# Nanobody designs against a Hahella VOC domain-containing protein

Target sequence: MNHPTEKTTSSSDPDQKTQPMNVHWEFDHINVTAPAGHPVGHQLVALLGLSPGYRPPFSFPGAWFYQVKDAVLHMVDAEASEPPQLNHIAFRSQARLEDVLALIRDTGLPYQMARVPEAEQIQIFIPLVEGLLIELDIPLFKDISEDIRKDIREDIEPLDSLNSLDQLKEL

Starting nanobody, numbered sequentially along the chain: DVQLVESGGGVVQPGGSLRLSCVASGYTVSTLDTGWYRQAPGKEREKVAHIWSNGSTDYADSAKGRFTISRDESKNTVYLQMNSLRPEDTAAYYCRAKHFPTGRAYWGQGTLVTVSS

Here is the predicted structure of the unmutated complex.
């Protein structure tokens, strides 16, 4: 039996102590961008029976729509000339942030990590090939190390459009 | 106040080369999915090349093998190196960047490329 080791099976793993962590993922939401007031938002809300609700105070405009207690649709306002687009899908876990970061680092994929404003939740944005984007949502535990804490942005967007790029925290 | 400023357009003979630049402000290019588009007179705007925030690239068939898109993070700039230029490459070239975490997109004002003998 060939186990194509899609790297998840480790029948000849040279260092078995580095086996990937098992993290349980649940679907969390889709993110759609569209100009403010675009009909697609009303169409999605009506078709899916969603209700508007609380949205954390992100620095960019948008709205969250709920199925019962879950904000399953996140909308971000786009410029008026932009067509509606599915920006990304998101998954959540109760895993520790350290374990999730280790999995991501083993892939070699780049990521950007930010705190959800006024919440004990971390968003990790991972651009995949050719414009696919995944968001991973993880609880922010109080006992994370200082090295990890330094990498957490307070918001996924810079606080303002600065005249100097050297004022951005990343890079 | 995100801005994209293109430069490097001009007049060149067939077979020549040009390098276009798109300088971004307001975001670092590592958070942008950036593409070059072109529009010839009387034609629809078309994608030419794209570089994703993760560094992977994609090209229109008309550009493959002749054009190279690249990124210099220290200058916050995306380049389009255009080699073996042909008269049908004559167009206005535009930079478009999409900030991947928010999905918000921006356009530059364009730079003109003319390929003629």
């Amino acid at each position: 039996m060939n186990h194509p080791t899609e790297k998840t099976t480790s029948s000849s793993d040279p260092d078995q102590k580095t086996q990937p962590m098992n993290v349980h993922w649940e679907f969390d939401h889709i993110n759609v961008t569209a100009p403010a007031g675009h009909p697609v938002g009303h169409q999605l809300v009506a078709l899916l029976g969603l209700s508007p609700g609380y949205r954390p105070p992100f620095s960019f405009p948008g709205a969250w729509f709920y199925q019962v207690k879950d904000a399953v649709l996140h909308m971000v306002d786009a410029e008026a000339s932009e067509p509606p687009q599915l920006n990304h899908i998101a998954f959540r876990s109760q895993a520790r942030l350290e374990d999730v970061l280790a999995l991501i680092r083993d892939t070699g994929l780049p990521y950007q990590m930010a705190r959800v404003p006024e919440a004990e939740q971390i968003q990790i944005f991972i651009p995949l090939v050719e414009g696919l984007l995944i968001e991973l949502d993880i609880p922010l535990f109080k006992d994370i190390s200082e090295d990890i804490r330094k990498d957490i942005r307070e918001d996924i967007e810079p606080l303002d459009s600065l005249n100097s790029l050297d004022q951005l925290k990343e890079l | 106040d995100v801005q994209l400023v293109e430069s490097g357009g001009g007049v060149v003979q067939p077979g020549g080369s040009l390098r276009l630049s798109c300088v971004a402000s307001g975001y670092t290019v590592s958070t942008l999915d950036t593409g070059w588009y072109r529009q010839a007179p009387g034609k629809e705007r078309e994608k030419v090349a794209h570089i994703w925030s993760n560094g992977s690239t994609d090209y229109a068939d008309s550009a493959k093998g002749r054009f190279t898109i690249s990124r210099d993070e220290s200058k916050n700039t995306v380049y389009l190196q255009m080699n073996s230029l042909r008269p049908e490459d004559t167009a206005a070239y535009y930079c478009r960047a999409k900030h991947f975490p928010t999905g918000r997109a921006y356009w530059g004002q364009g730079t003109l490329v003319t390929v003629s003998s």

All structures and outcomes here are model predictions, not experimental results.

## N54Y+P101A

For this variant, we expect stronger binding than for the starting design. In CDR2, N54 rests against target P110, whereas Y54 reaches target P127, L128 and V129 and hydrogen-bonds to the backbone of E130 and G131. In CDR3, A101 keeps proline's contacts with target F125 and I156 and adds a backbone hydrogen bond to target N87, as does binder T102. Tyrosine's reach and alanine's free backbone NH could both help, but their effects cannot be separated. Both mutations carry forward.

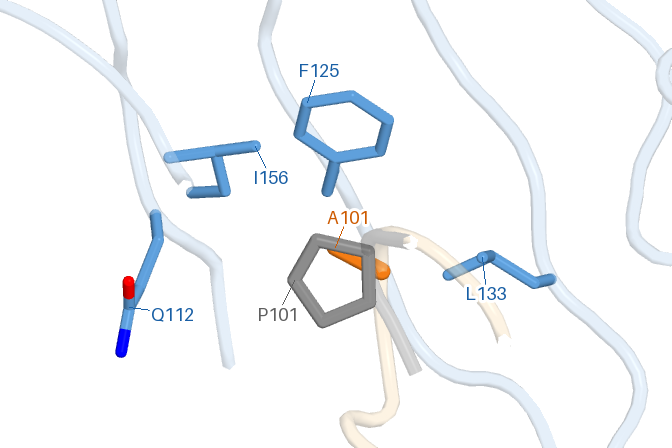
P101A beside target Q112, F125, L133 and I156, with the old side chain gray, the new one orange and the target blue. These views use one predicted model apiece and draw its polar contacts as dashes; the description keeps to bonds found in a majority of the models.

## T28E+T34V

Once these mutations are made, the binder is predicted to grip more tightly than the best design so far. CDR1 residue T28 has no lasting target contact, while E28 forms a salt bridge with target R153. Position 34 stays off the interface either way. Elsewhere, binder T102 gains a hydrogen bond to target E157, and binder D58 no longer sits near the like-charged target E130. The salt bridge is a plausible cause, though untested alone. Both mutations are kept.

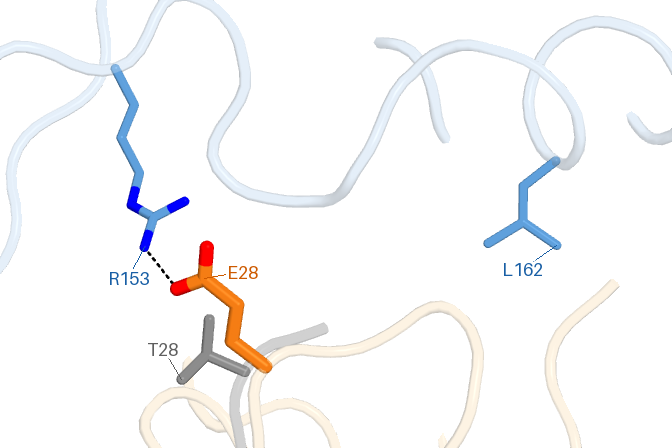
T28E with target R153 and L162.

## F100D

The computed effect of F100D on binding is strongly unfavorable. In CDR3, F100 lies against target Q112, F125, P127 and L133. With aspartate, no reliable bound arrangement emerges, probably because a short, charged side chain suits this largely hydrophobic patch poorly. F100 stays.

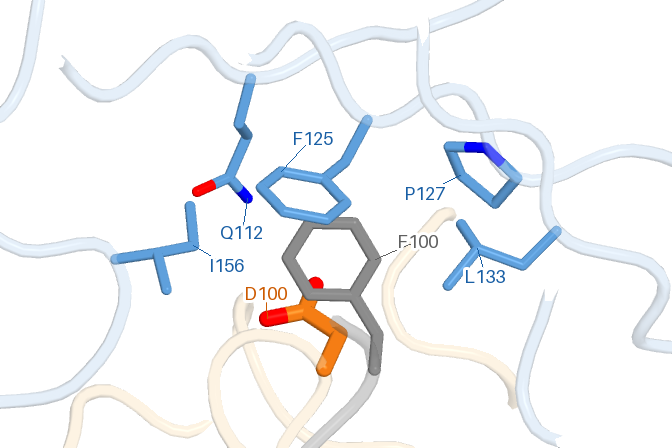
F100D overlaid on the earlier pose, with target Q112, F125, P127, L133 and I156.

## R104S

With R104S, predicted binding gets much worse. CDR3 residue R104 lies along target P61 and V76, hydrogen-bonds to the D77 backbone and forms a salt bridge with E157. The serine variant cannot be placed with confidence. Serine has neither the length nor the charge for these contacts, which likely explains the loss. R104 stays.

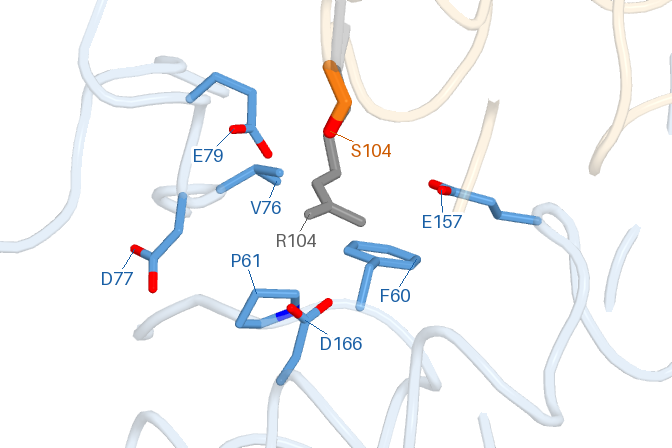
R104S overlaid on the earlier pose, near target P61, V76, D77 and E157.

## F100H

For F100H, we expect far weaker binding than for the best design so far, and its placement is uncertain. Histidine keeps an aromatic ring, but a smaller and more polar one. The surface around target F125, P127 and L133 appears to need phenylalanine's hydrophobic bulk, so a ring alone is not enough. The mutation is dropped.

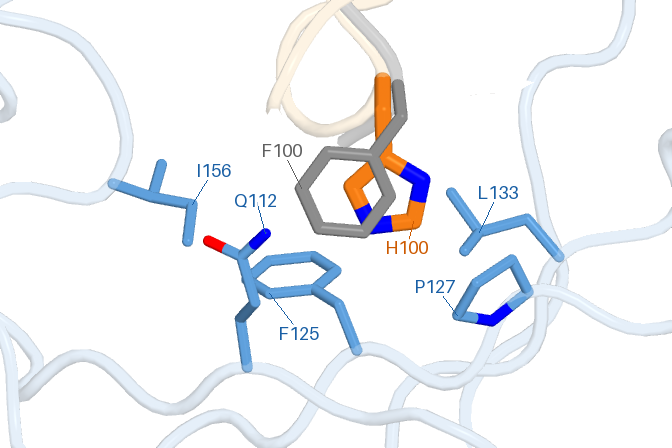
F100H overlaid on the earlier pose, with target Q112, F125, P127, L133 and I156.

## F100V+T102S

With this pair in place, the modelled grip is much looser. Of the target residues that F100 covers, V100 reaches only L133. Nearby in CDR3, S102 still touches target F60 but loses threonine's packing and hydrogen bond with target E157. The bond from binder A101 to target N87 and the salt bridge from binder R104 to target E157 also disappear. Smaller side chains may leave the loop poorly seated, though this design cannot apportion the loss. Neither mutation is kept.

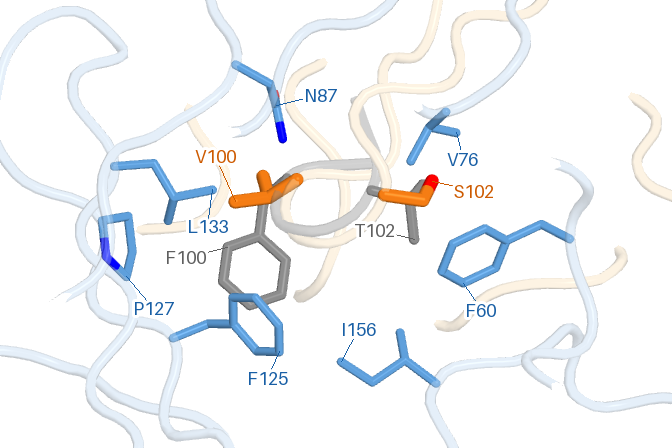
F100V+T102S among target F60, N87, F125, P127 and L133.

## R96P+G103R

The prediction for this CDR3 pair is strongly unfavorable, with no dependable binding geometry. R96 forms a salt bridge with target E82, which proline cannot replace. G103 only grazes target T33 and N87, but arginine may crowd that space or restrict the loop's turn. Either mutation could be responsible, and both are dropped.

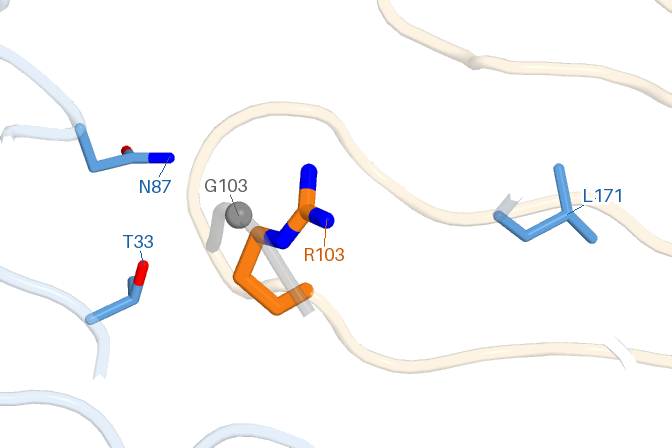
G103R with target T33, N87 and L171.

## Y27L

When it comes to Y27L, predicted binding improves. In the best design so far, CDR1 residue Y27 only brushes target E157 and L162, while L27 settles against E157. Binder S30 gains a backbone hydrogen bond to target Q112, and binder R104 and A105 add packing against target E157 and E82, respectively. The smaller leucine may let both loops seat more closely. Y27L carries forward.

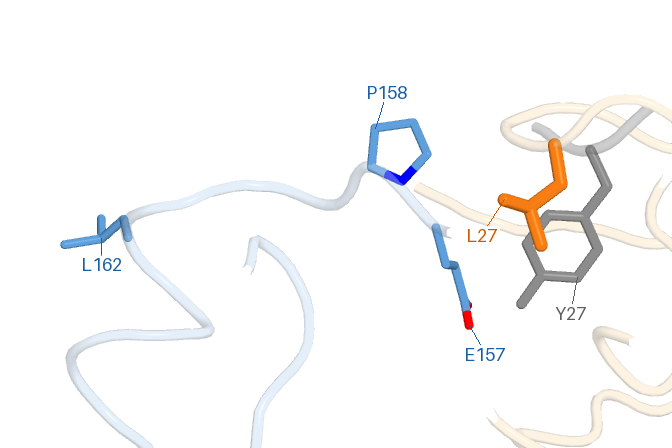
Y27L with target E157, P158 and L162.

## Y54N+A101P

For this return to the starting residues, we expect much weaker binding than for the best design so far. Y54 now touches target P110 and P127 and hydrogen-bonds to the L128 backbone. A101 contacts target F125 and I156, and its backbone bonds to N87 and H88. After the reversal, no trustworthy complex forms. Asparagine's shorter reach and proline's missing NH may both contribute, again inseparably. Y54 and A101 stay.

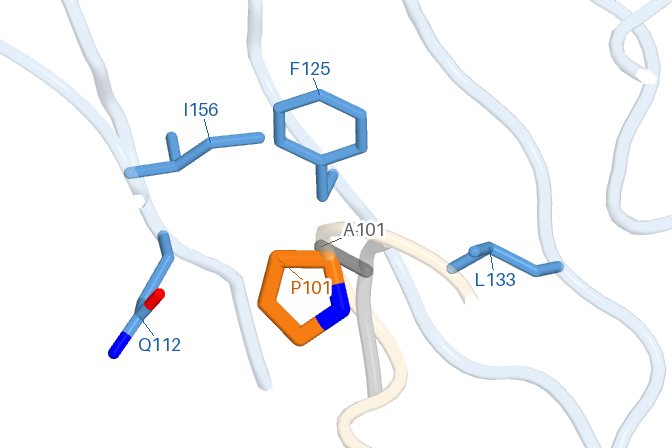
A101P with target Q112, F125, L133 and I156.

## W52P

Once W52P is made, the binder is predicted to hold the target more loosely. In CDR2, W52 lies against target E130 and G131, whereas P52 makes no lasting contact. The binder shifts, losing the hydrogen bonds from its S30 to target Q112 and from its Y54 to target L128, along with F100's contact with target I156. The broad indole ring seems to brace the whole arrangement, though proline may also distort the backbone. W52 stays.

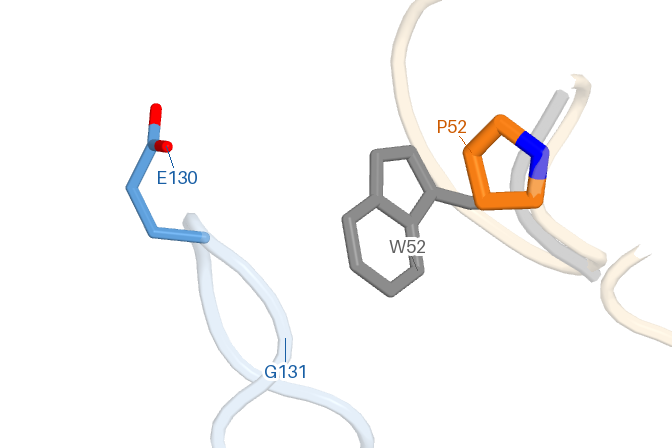
W52P with target E130 and G131.

## F100V

On its own, F100V has a strongly unfavorable computed effect. F100 here spans target Q112, F125, P127, L133 and I156, and the valine variant has no reliable placement. Valine is hydrophobic but apparently too short to cover the patch. Together with the aspartate and histidine results, this suggests that size and hydrophobicity both matter. F100 stays.

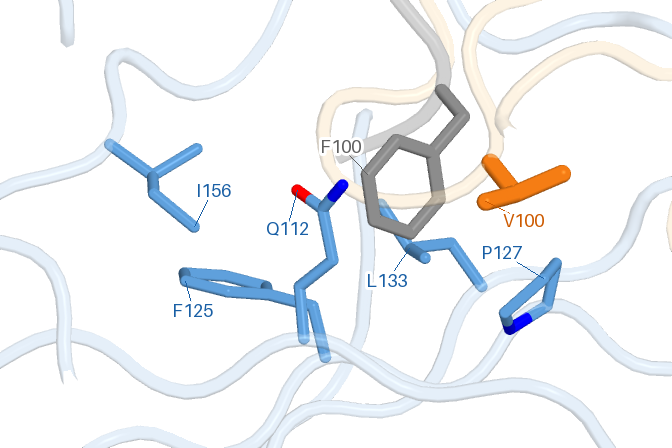
F100V with target Q112, F125, P127, L133 and I156.

## T31I

With T31I, predicted binding gets worse. Both threonine and isoleucine at this CDR1 position only skim target Q112 and R153, so the direct contacts do not explain the result. The losses lie elsewhere: binder L27 leaves target E157, binder S30 loses its bond to target Q112, and binder Y54 leaves target P110. A change in loop seating is possible. T31 stays.

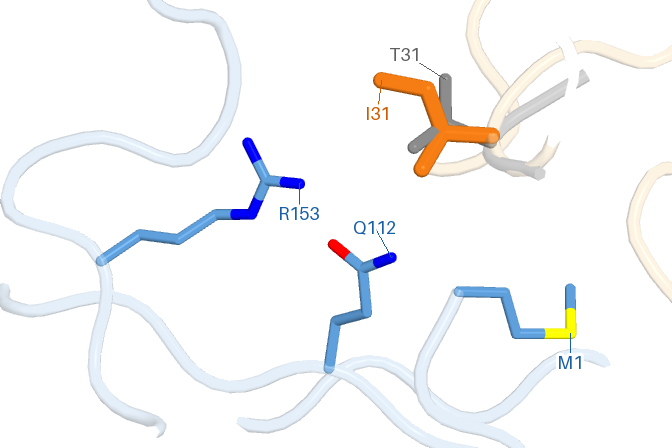
T31I with target M1, Q112 and R153.

## S53R+Y106G

For this variant, we expect far weaker binding than for the best design so far, and no clear pose emerges. S53 in CDR2 makes only glancing contact with target P127, and arginine would bring bulk and charge to that hydrophobic area. In CDR3, glycine removes the side chain of Y106, which hydrogen-bonds to target E157. Either could do the damage, and neither is kept.

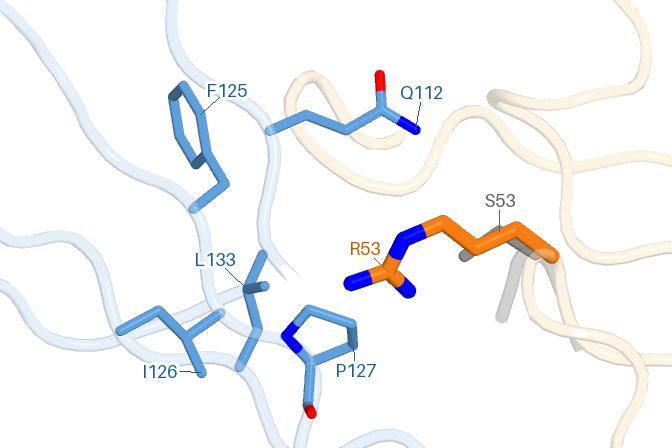
S53R overlaid on the earlier pose, near target Q112, F125, P127 and L133.

## A101I

Once A101I is made, the modelled grip loosens. I101 keeps alanine's contacts with target N87, F125 and I156 and adds Q112, but loses the backbone bond to H88. Binder F100 loses target F125, S30 loses its bond to target Q112, and Y54 leaves target P110 while gaining a bond to the target E130 backbone. The branched side chain probably competes with its neighbors for space. A101 stays.

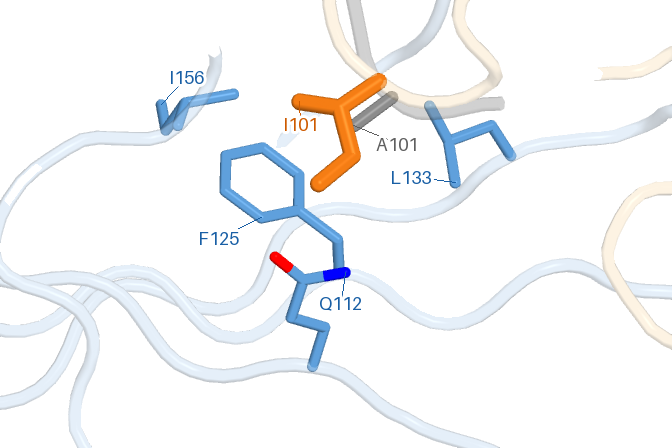
A101I with target Q112, F125, L133 and I156.

## H99K+G103K

The predicted effect of these CDR3 lysines is strongly unfavorable, leaving the binder without a dependable placement. H99 nestles against target I156 and E157 and hydrogen-bonds to the I156 backbone, a fit that flexible lysine may not reproduce. K103, like R103 earlier, may crowd the space by target T33 and N87, but neither substitution is tested alone. Both mutations are dropped.

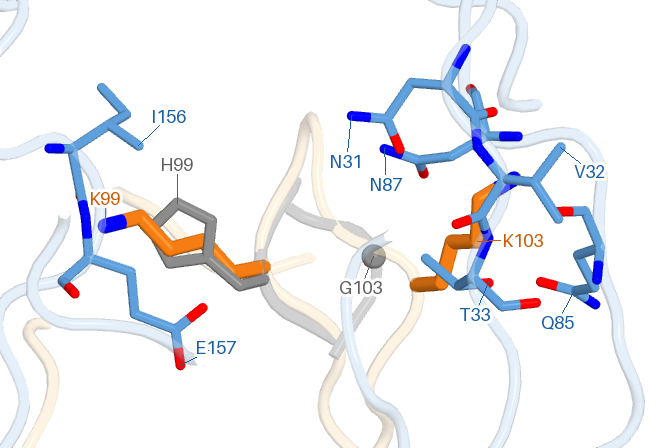
H99K+G103K overlaid on the earlier pose, near target T33, N87, I156 and E157.

## The final design and what the target wants

The best design overall carries Y27L+T28E+T34V+N54Y+P101A. It is predicted to bind far better than the start, with a confidently modelled interface.

Final sequence: DVQLVESGGGVVQPGGSLRLSCVASGLEVSTLDVGWYRQAPGKEREKVAHIWSYGSTDYADSAKGRFTISRDESKNTVYLQMNSLRPEDTAAYYCRAKHFATGRAYWGQGTLVTVSS

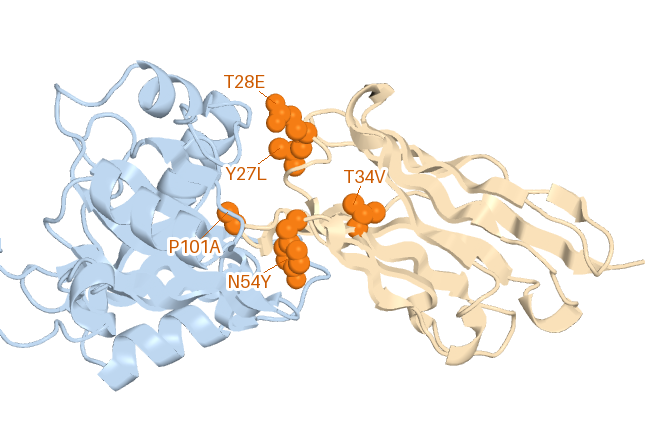
The final complex, with the target pale blue, the binder pale orange and side chains that differ from the start as orange spheres.

The predictions favor an interface centered on CDR3. Binder position 100 wants a large hydrophobic ring over target F125, P127 and L133, and position 104 a long, positive side chain reaching target D77 and E157. Position 101 does best with alanine, which is small and leaves its backbone free to bond near target N87 and H88. Binder H99, T102 and Y106 supply hydrogen bonds around target I156 and E157, while R96 and W107 engage target E82, although none of these is tested individually.

Around that core, the predictions favor tryptophan at binder 52 against target E130 and G131, and leucine over tyrosine at 27. Tyrosine at 54 near target P127 and glutamate at 28 opposite target R153 are also favored, each as part of a pair.

They argue against smaller or polar residues at 100, serine at 104, proline at 52, and isoleucine at 31 or 101. Long, positive side chains at 53 and 103 also warrant caution, though that evidence comes only from paired mutations.